# A minibinder for a bacterial CENP-V/GFA domain protein

The surface covered on this bacterial CENP-V/GFA domain-containing protein combined exposed strands, a short helix and several loops, mixing aromatic and aliphatic patches with polar groups. A 71-residue minibinder with three helices lay across it.

Target sequence: MVRGSCLCGAVRFEIDQVRALTHCHCANCRKLTGAAFATYAHVDADKFRFVAGEDMTVAYESAPGSFRHRCKTCGCLTPGKASYLPTVSIPAGLLDDDPDVRPRLHVFTSSRAPWWTIQDDLPQHEKWVPGYEPKS

Starting binder: GLAEAVLRYVVEALGLPVSDEEFEEILQDYLDFAREITDDPEEVQFFAAITDGFLGNELWYEMRRRGLAPQ

Here is the predicted structure of the unmutated complex.
């Protein structure tokens, strides 16, 4: 079992098993965390539970149907259920126990912070397939 | 599979004008990346699907930042 909490301790949760850790370099994640990249623990929804403070979170709709949650007291990004995934993505820094898995990959490295260089040999995926761009 | 379902949701939620060919190209690229990571077919779907989810957020952020989507 892996325990986790926000900075002030108002939001607390338990995880039976962390399925994977991943690094996301997208601009969305960098803005939300204020860090060079965000590391997420991905957990099957039936293996995650709040033990305190689920009602102490606020949601921000970061894209249609996609929500990011924060503790109303300390402002930490907290767990929340993605509206279209059967998994919960948890900022890995909130884990209070070692999840016994290690990061597997980097995504959206084309959006990486210009002041940070990836130091490991993990697989990297850029933002989008070549040949597709958002239409203006 | 899960990856296709999530990508379809993302394309529809953002209103992207993606052709059937473009959709398949994106889906295959993400599945191919996941196959570099794992041999387990269920894990391939998992890694591709979480990447699809982050893709939607990144595209929406860029569209709004550039004035191409509602605030």
């Amino acid at each position: 079992m892996v325990r986790g909490s926000c900075l002030c301790g108002a939001v607390r949760f338990e995880i039976d098993q962390v399925r994977a850790l991943t690094h996301c370099h997208c601009a969305n994640c960098r803005k939300l965390t204020g860090a060079a990249f965000a590391t997420y623990a991905h957990v099957d929804a039936d293996k995650f539970r709040f033990v305190a403070g689920e009602d102490m979170t606020v949601a921000y709709e970061s894209a249609p149907g996609s929500f990011r949650h924060r503790c109303k007291t300390c402002g930490c990004l907290t767990p929340g259920k993605a509206s279209y995934l059967p998994t919960v993505s948890i900022p890995a820094g909130l884990l209070d126990d070692d999840p016994d898995v290690r990061p597997r990959l980097h995504v959206f490295t084309s959006s990486r912070a210009p002041w940070w260089t990836i130091q490991d040999d993990l697989p990297q995926h850029e933002k989008w397939v070549p040949g597709y761009e958002p239409k203006s | 599979g899960l990856a296709e379902a999530v990508l379809r949701y993302v394309v529809e939620a953002l209103g992207l004008p993606v052709s059937d060919e473009e959709f398949e190209e994106i889906l295959q690229d993400y599945l191919d990346f996941a196959r570099e990571i794992t041999d387990d077919p269920e894990e391939v779907q998992f890694f591709a699907a979480i990447t699809d989810g982050f893709l939607g957020n990144e595209l929406w952020y860029e569209m709004r930042r550039r004035g191409l989507a509602p605030q």

All structures and binding effects described here came from computational prediction, not laboratory experiments. Each design made one or more swaps in the current lead, initially the starting binder, and was compared with it.

## 1. E43P

E43P was predicted to be highly unfavorable for binding. Binder E43, in helix 3, had no steady target contact, yet the variant could not be confidently placed on the target. Proline lacks a backbone hydrogen-bond donor and probably distorted this helix.

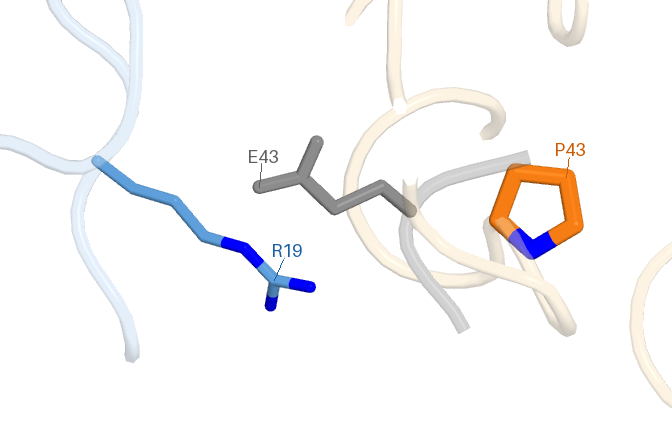
E43P overlaid on the earlier pose near target R19, with the old side chain gray, the new one orange and target residues blue. Throughout, dashed lines are the polar contacts of just the one model drawn; some don't hold up in repeat predictions, and the text doesn't count them.

## 2. I26K+D29R

Modelling I26K+D29R gave severely impaired binding. In helix 2, I26 had packed against target V129 and D29 had hydrogen-bonded to target H125. With long, positive side chains at both positions, no reliable pose emerged, and their separate effects remained unknown.

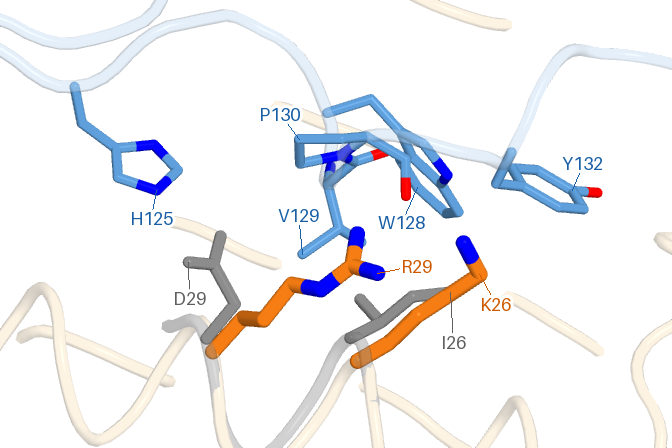
I26K+D29R overlaid on the earlier pose near target H125, W128 and V129.

## 3. A5S+T51I

A5S+T51I stabilized the predicted complex and became the current lead. Position 5, in helix 1, made no steady contact either way. In helix 3, T51 had touched target F108, whereas I51 reached V107 too. Isoleucine plausibly suited this hydrophobic patch better, although neither swap was tested alone.

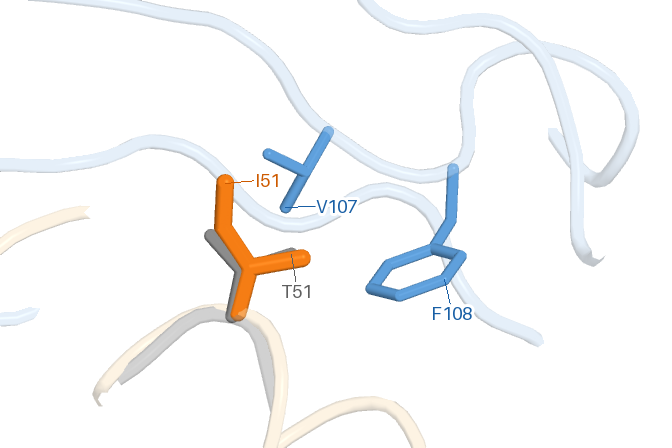
T51I beside target V107 and F108.

## 4. L16F+F33K

With L16F+F33K, modelled association was weaker than for the current lead. Loop residue 16 lost only a glancing contact with target Y132. In helix 2, F33 had packed against target L105, P123, Q124 and H125, but lysine retained just H125. Losing the broad aromatic face seemed the likelier cause.

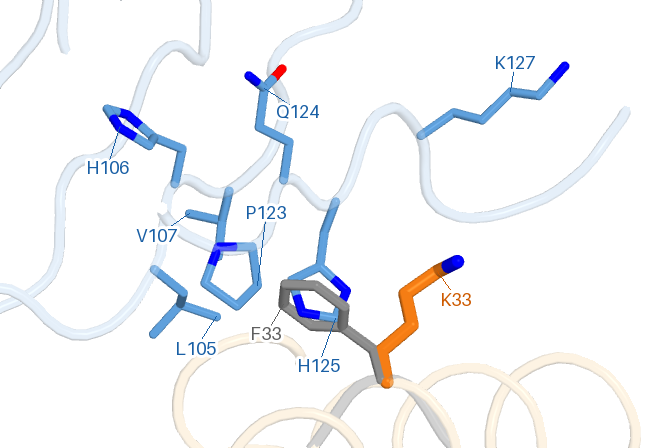
F33K near target L105, P123, Q124 and H125.

## 5. V18I

Given V18I, the binder was expected to bind about equally well. This loop valine had only grazed target Y132, and isoleucine made no steady contact, so little appeared to be at stake.

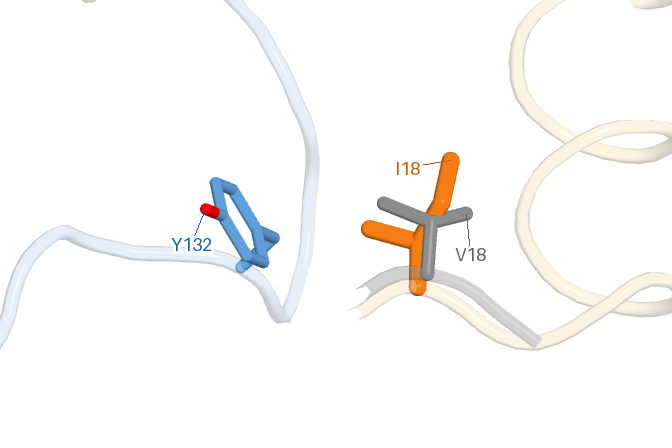
V18I near target Y132.

## 6. I26N

I26N was neutral for predicted binding. This helix 2 position traded packing on target V129 for faint contact with target W128 and P130. A hydrophobic side chain was apparently dispensable here.

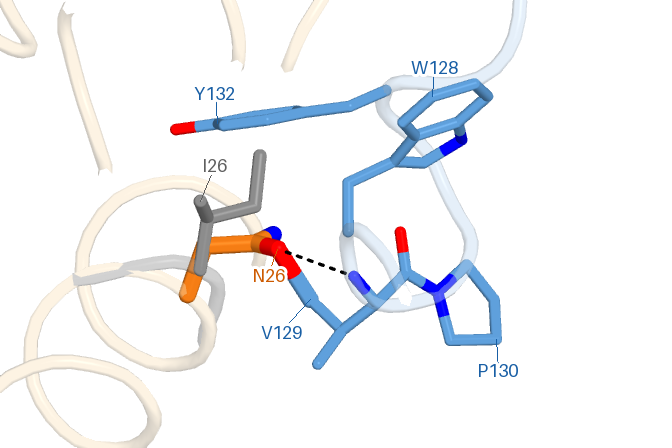
I26N near target W128, V129 and P130.

## 7. E43W+W60Y

For E43W+W60Y, the model returned essentially unaltered binding. In helix 3, W43 replaced a salt bridge to target R19 with packing on target R19, H42, V43, D44 and T87, plus a hydrogen bond to D44. Binder Y60 kept tryptophan's contacts with target A63 and P64 and added S62. Helix 1 lost some packing, perhaps offsetting these gains.

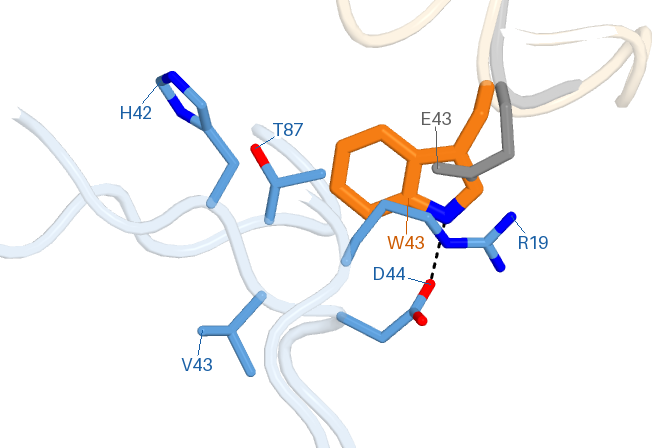
E43W beside target R19, H42 and D44, with the old binder overlaid on the new pose.

## 8. R64Y

R64Y destabilized the computed complex. Binder R64, late in helix 3, had hydrogen-bonded to target Y60, while the replacement made no steady contact. Arginine's long reach and hydrogen-bond donors probably mattered.

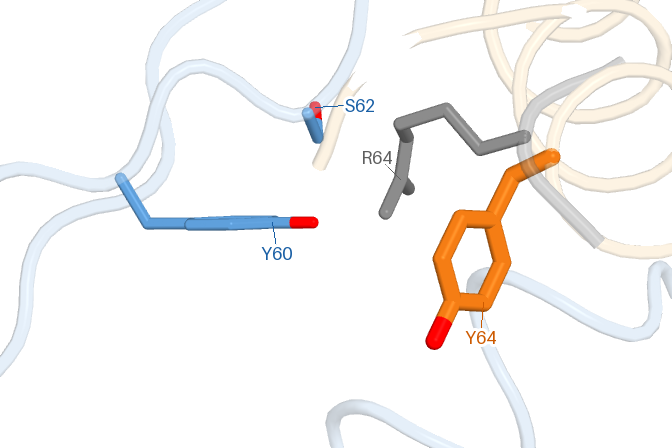
R64Y near target Y60 and S62.

## 9. E25L+R66H

With E25L+R66H, predicted association was on par with the current lead. Position 25, in helix 2, made no steady contact before or after, and position 66, in helix 3, lost only a brush with target E133. Both appeared peripheral.

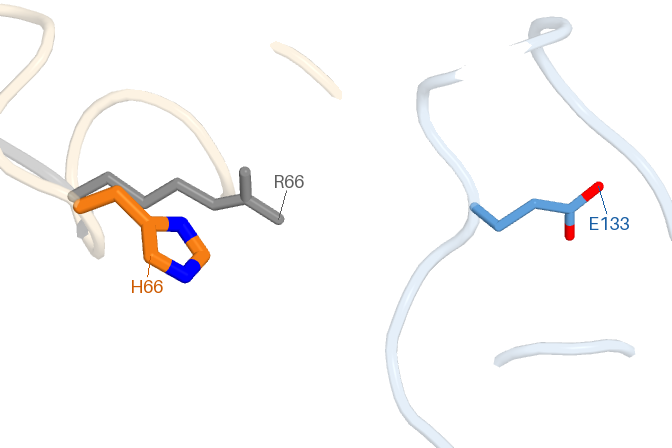
R66H near target E133.

## 10. E22V+E58R

The binder carrying E22V+E58R was expected to bind far worse. V22, in helix 2, gained packing on target Y132. In helix 3, E58 had hydrogen-bonded to the backbone of target A27 and N28. Arginine packed nearby but lost those bonds and brought its positive charge close to target R68, a likely explanation for the decline.

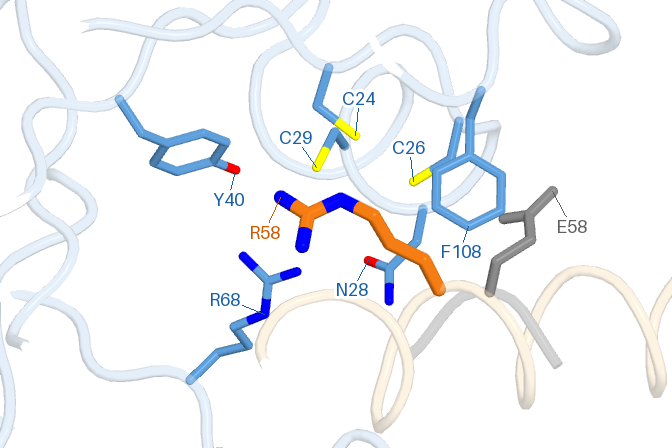
E58R near target C26, N28 and R68.

## 11. L2Y+E42L

L2Y+E42L was computed to be unfavorable for binding. Position 2, in helix 1, still packed on target P86, and position 42, in helix 3, still only skimmed target R19. Binder I51 lost contact with target F108, but that had also happened in the neutral design 6, so the contacts offered no clear explanation.

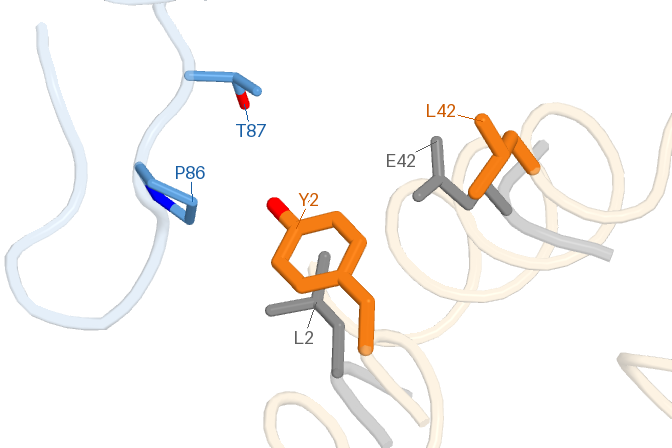
L2Y+E42L near target P86 and T87.

## 12. F46Q+E58Y

The prediction for F46Q+E58Y was greatly impaired binding. In helix 3, F46 had packed on target R19, A20 and H42, whereas glutamine scarcely reached R19. Binder Y58 retained contact with target W128 but lost the bonds to the target's A27 and N28 backbone. Binder D29 and R64 also lost their hydrogen bonds, and either swap could have been responsible.

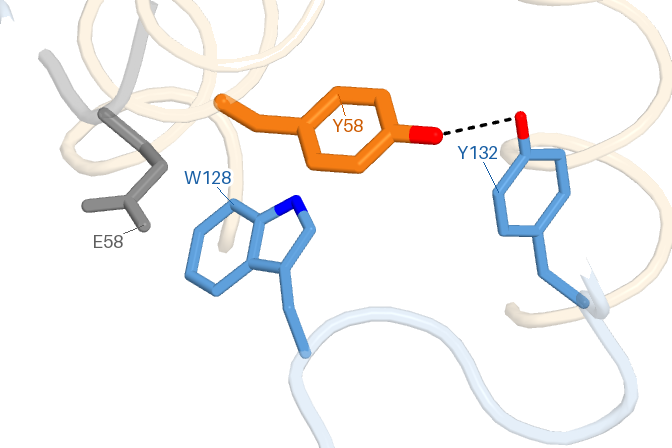
E58Y near target W128 and Y132, with the old binder overlaid on the new pose.

## 13. P17R

P17R left the modelled complex about as stable as before. Neither side chain at this loop position steadily touched the target, so the added charge apparently found no partner.

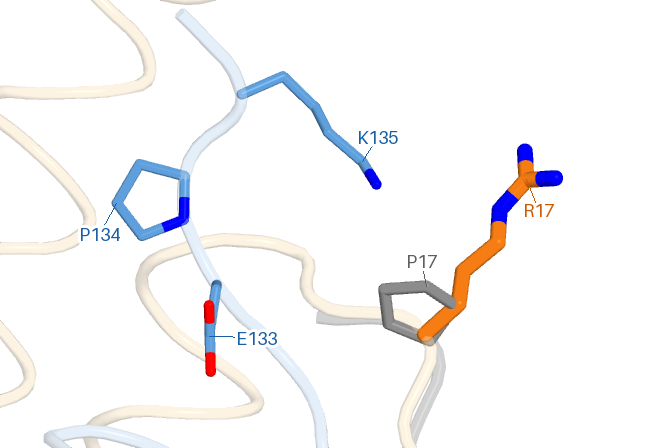
P17R near target E133, P134 and K135.

## 14. I37V

With I37V, computed association roughly matched the current lead. The smaller helix 2 residue still packed on target R104, L105 and P123, though its backbone hydrogen bond to R104 disappeared. A new salt bridge from binder E43 to that arginine may have compensated.

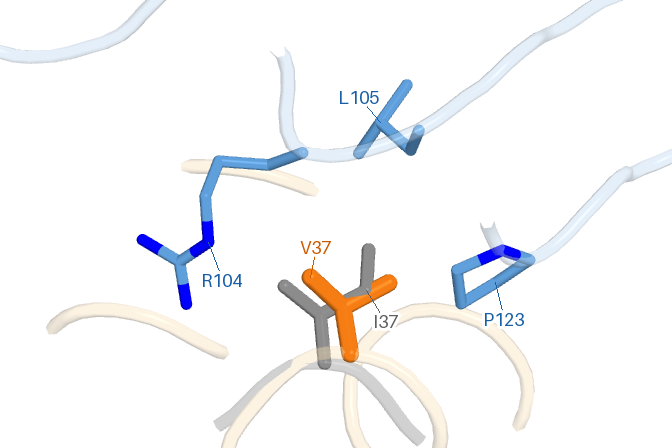
I37V beside target R104, L105 and P123.

## 15. E36D+F47L

Given E36D+F47L, the binder was predicted to bind worse. Position 36, in helix 2, lost a marginal contact with target P123. In helix 3, F47 had packed against target A20, R104 and L105, but leucine only brushed L105, and binder I37 also lost touch with R104. Leucine probably underfilled this space.

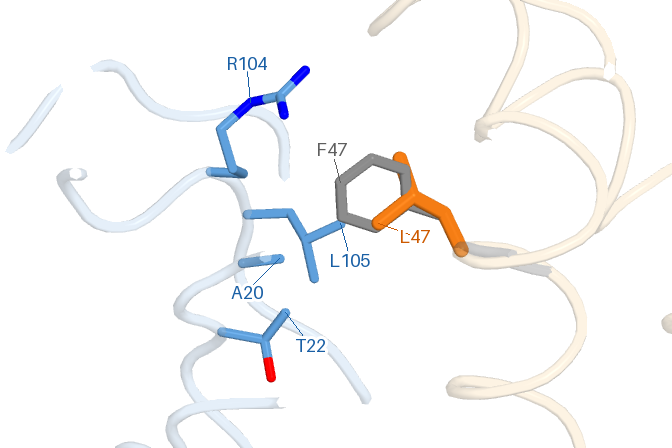
F47L near target A20, R104 and L105.

## 16. R64L

R64L was unfavorable for modelled binding. Like tyrosine, leucine at this helix 3 position lost the hydrogen bond to target Y60 and made no steady contact instead, strengthening the case that the bond mattered.

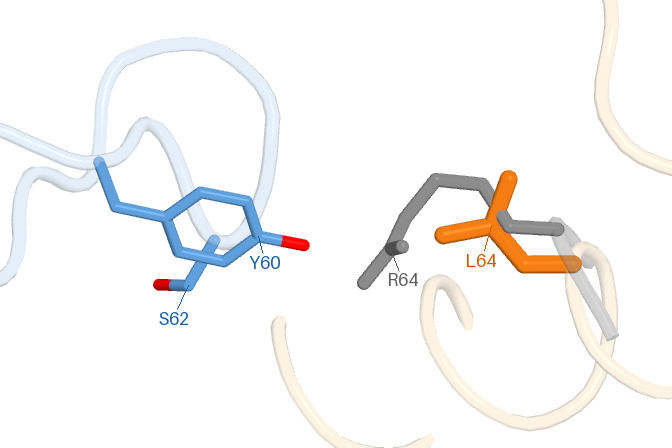
R64L near target Y60 and S62.

## 17. D52L

Modelling D52L gave improved binding, and it joined A5S+T51I in the current lead. Neither residue at this helix 3 position steadily touched the target, and small contact changes elsewhere did not explain the gain. Leucine favors helices more than aspartate does, so it may have steadied the binder.

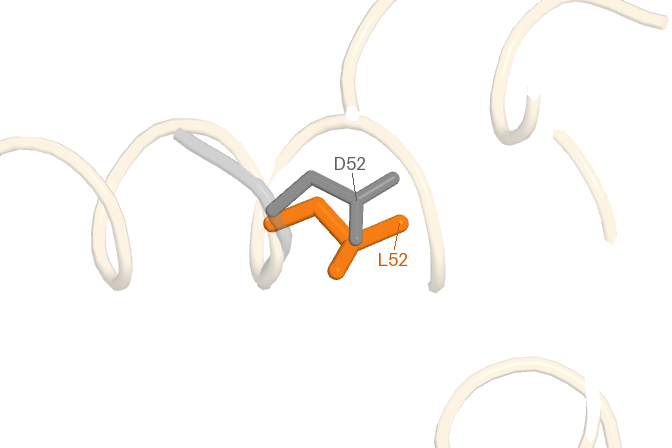
D52L, with no target residue close enough to be drawn.

## 18. F54W+R64A

F54W+R64A strongly destabilized the predicted complex. In helix 3, F54 had nestled among target C24, C29, Y40, H42 and F108. Tryptophan kept all but C29, while binder A64 lost the bond to target Y60. The drop exceeded those from swapping R64 alone, hinting that the larger ring also fitted poorly.

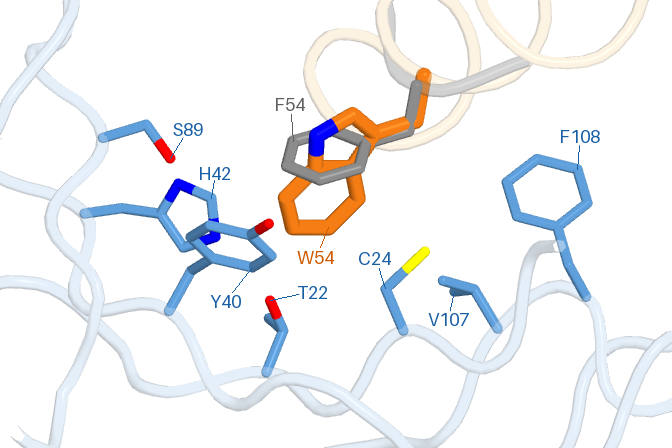
F54W among target C24, Y40, H42 and F108.

## 19. Y9K+E62P

With Y9K+E62P, predicted association fell below the current lead. In helix 1, lysine kept Y9's packing on target Y84 but lost its hydrogen bond to the backbone of target P64. Position 62 lost light contacts with target P134 and K135, and proline may have disturbed helix 3, where E58 lost its bond to target A27.

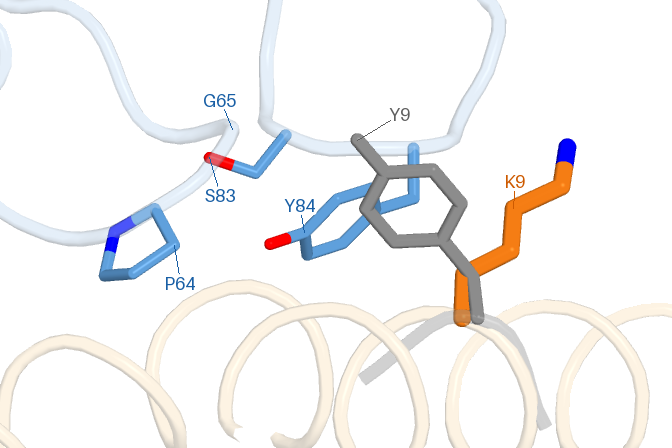
Y9K near target P64 and Y84.

## The resulting binder

The best design overall was design 17, carrying A5S+T51I+D52L. It had a confidently modelled interface and was predicted to bind far better than the starting binder.

Final binder: GLAESVLRYVVEALGLPVSDEEFEEILQDYLDFAREITDDPEEVQFFAAIILGFLGNELWYEMRRRGLAPQ

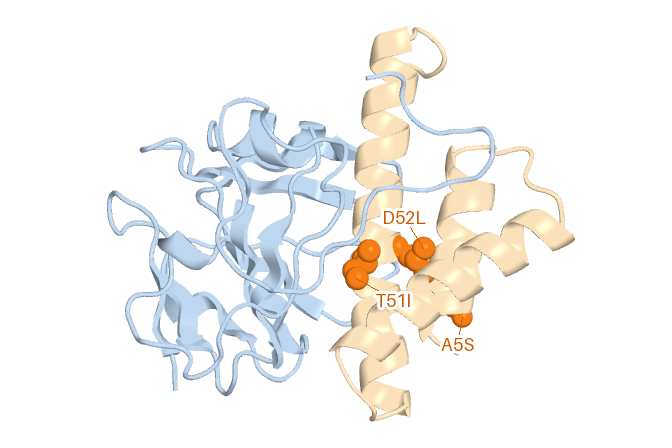
The final complex, with the target pale blue, the binder pale orange and side chains that differ from the start as orange spheres.

## What this target wants from a binder

The predictions favored an intact helix 3 with a broad hydrophobic face: F46 against target R19 and A20, F47 against target A20, R104 and L105, I51 against target V107 and F108, and F54 among target C24, Y40, H42 and F108. In helix 2, they favored aromatic F33 against target L105 and P123 through H125. Evidence for each of these came from paired swaps and was therefore less certain.

Among polar contacts, the predictions favored binder E58 accepting hydrogen bonds from the target's A27 and N28 backbone and, most clearly, binder R64 reaching target Y60. Binder D29 and Y9 also seemed worth keeping for their bonds to target H125 and P64. Away from the interface, leucine was preferred to aspartate at position 52.

Binder positions 17, 18, 26 and 37 tolerated the single swaps tried. The predictions argued against proline in helix 3, positive charges at 26 and 29 together, losing the aromatic rings at 33, 46 or 47, enlarging F54, and replacing E58 or R64.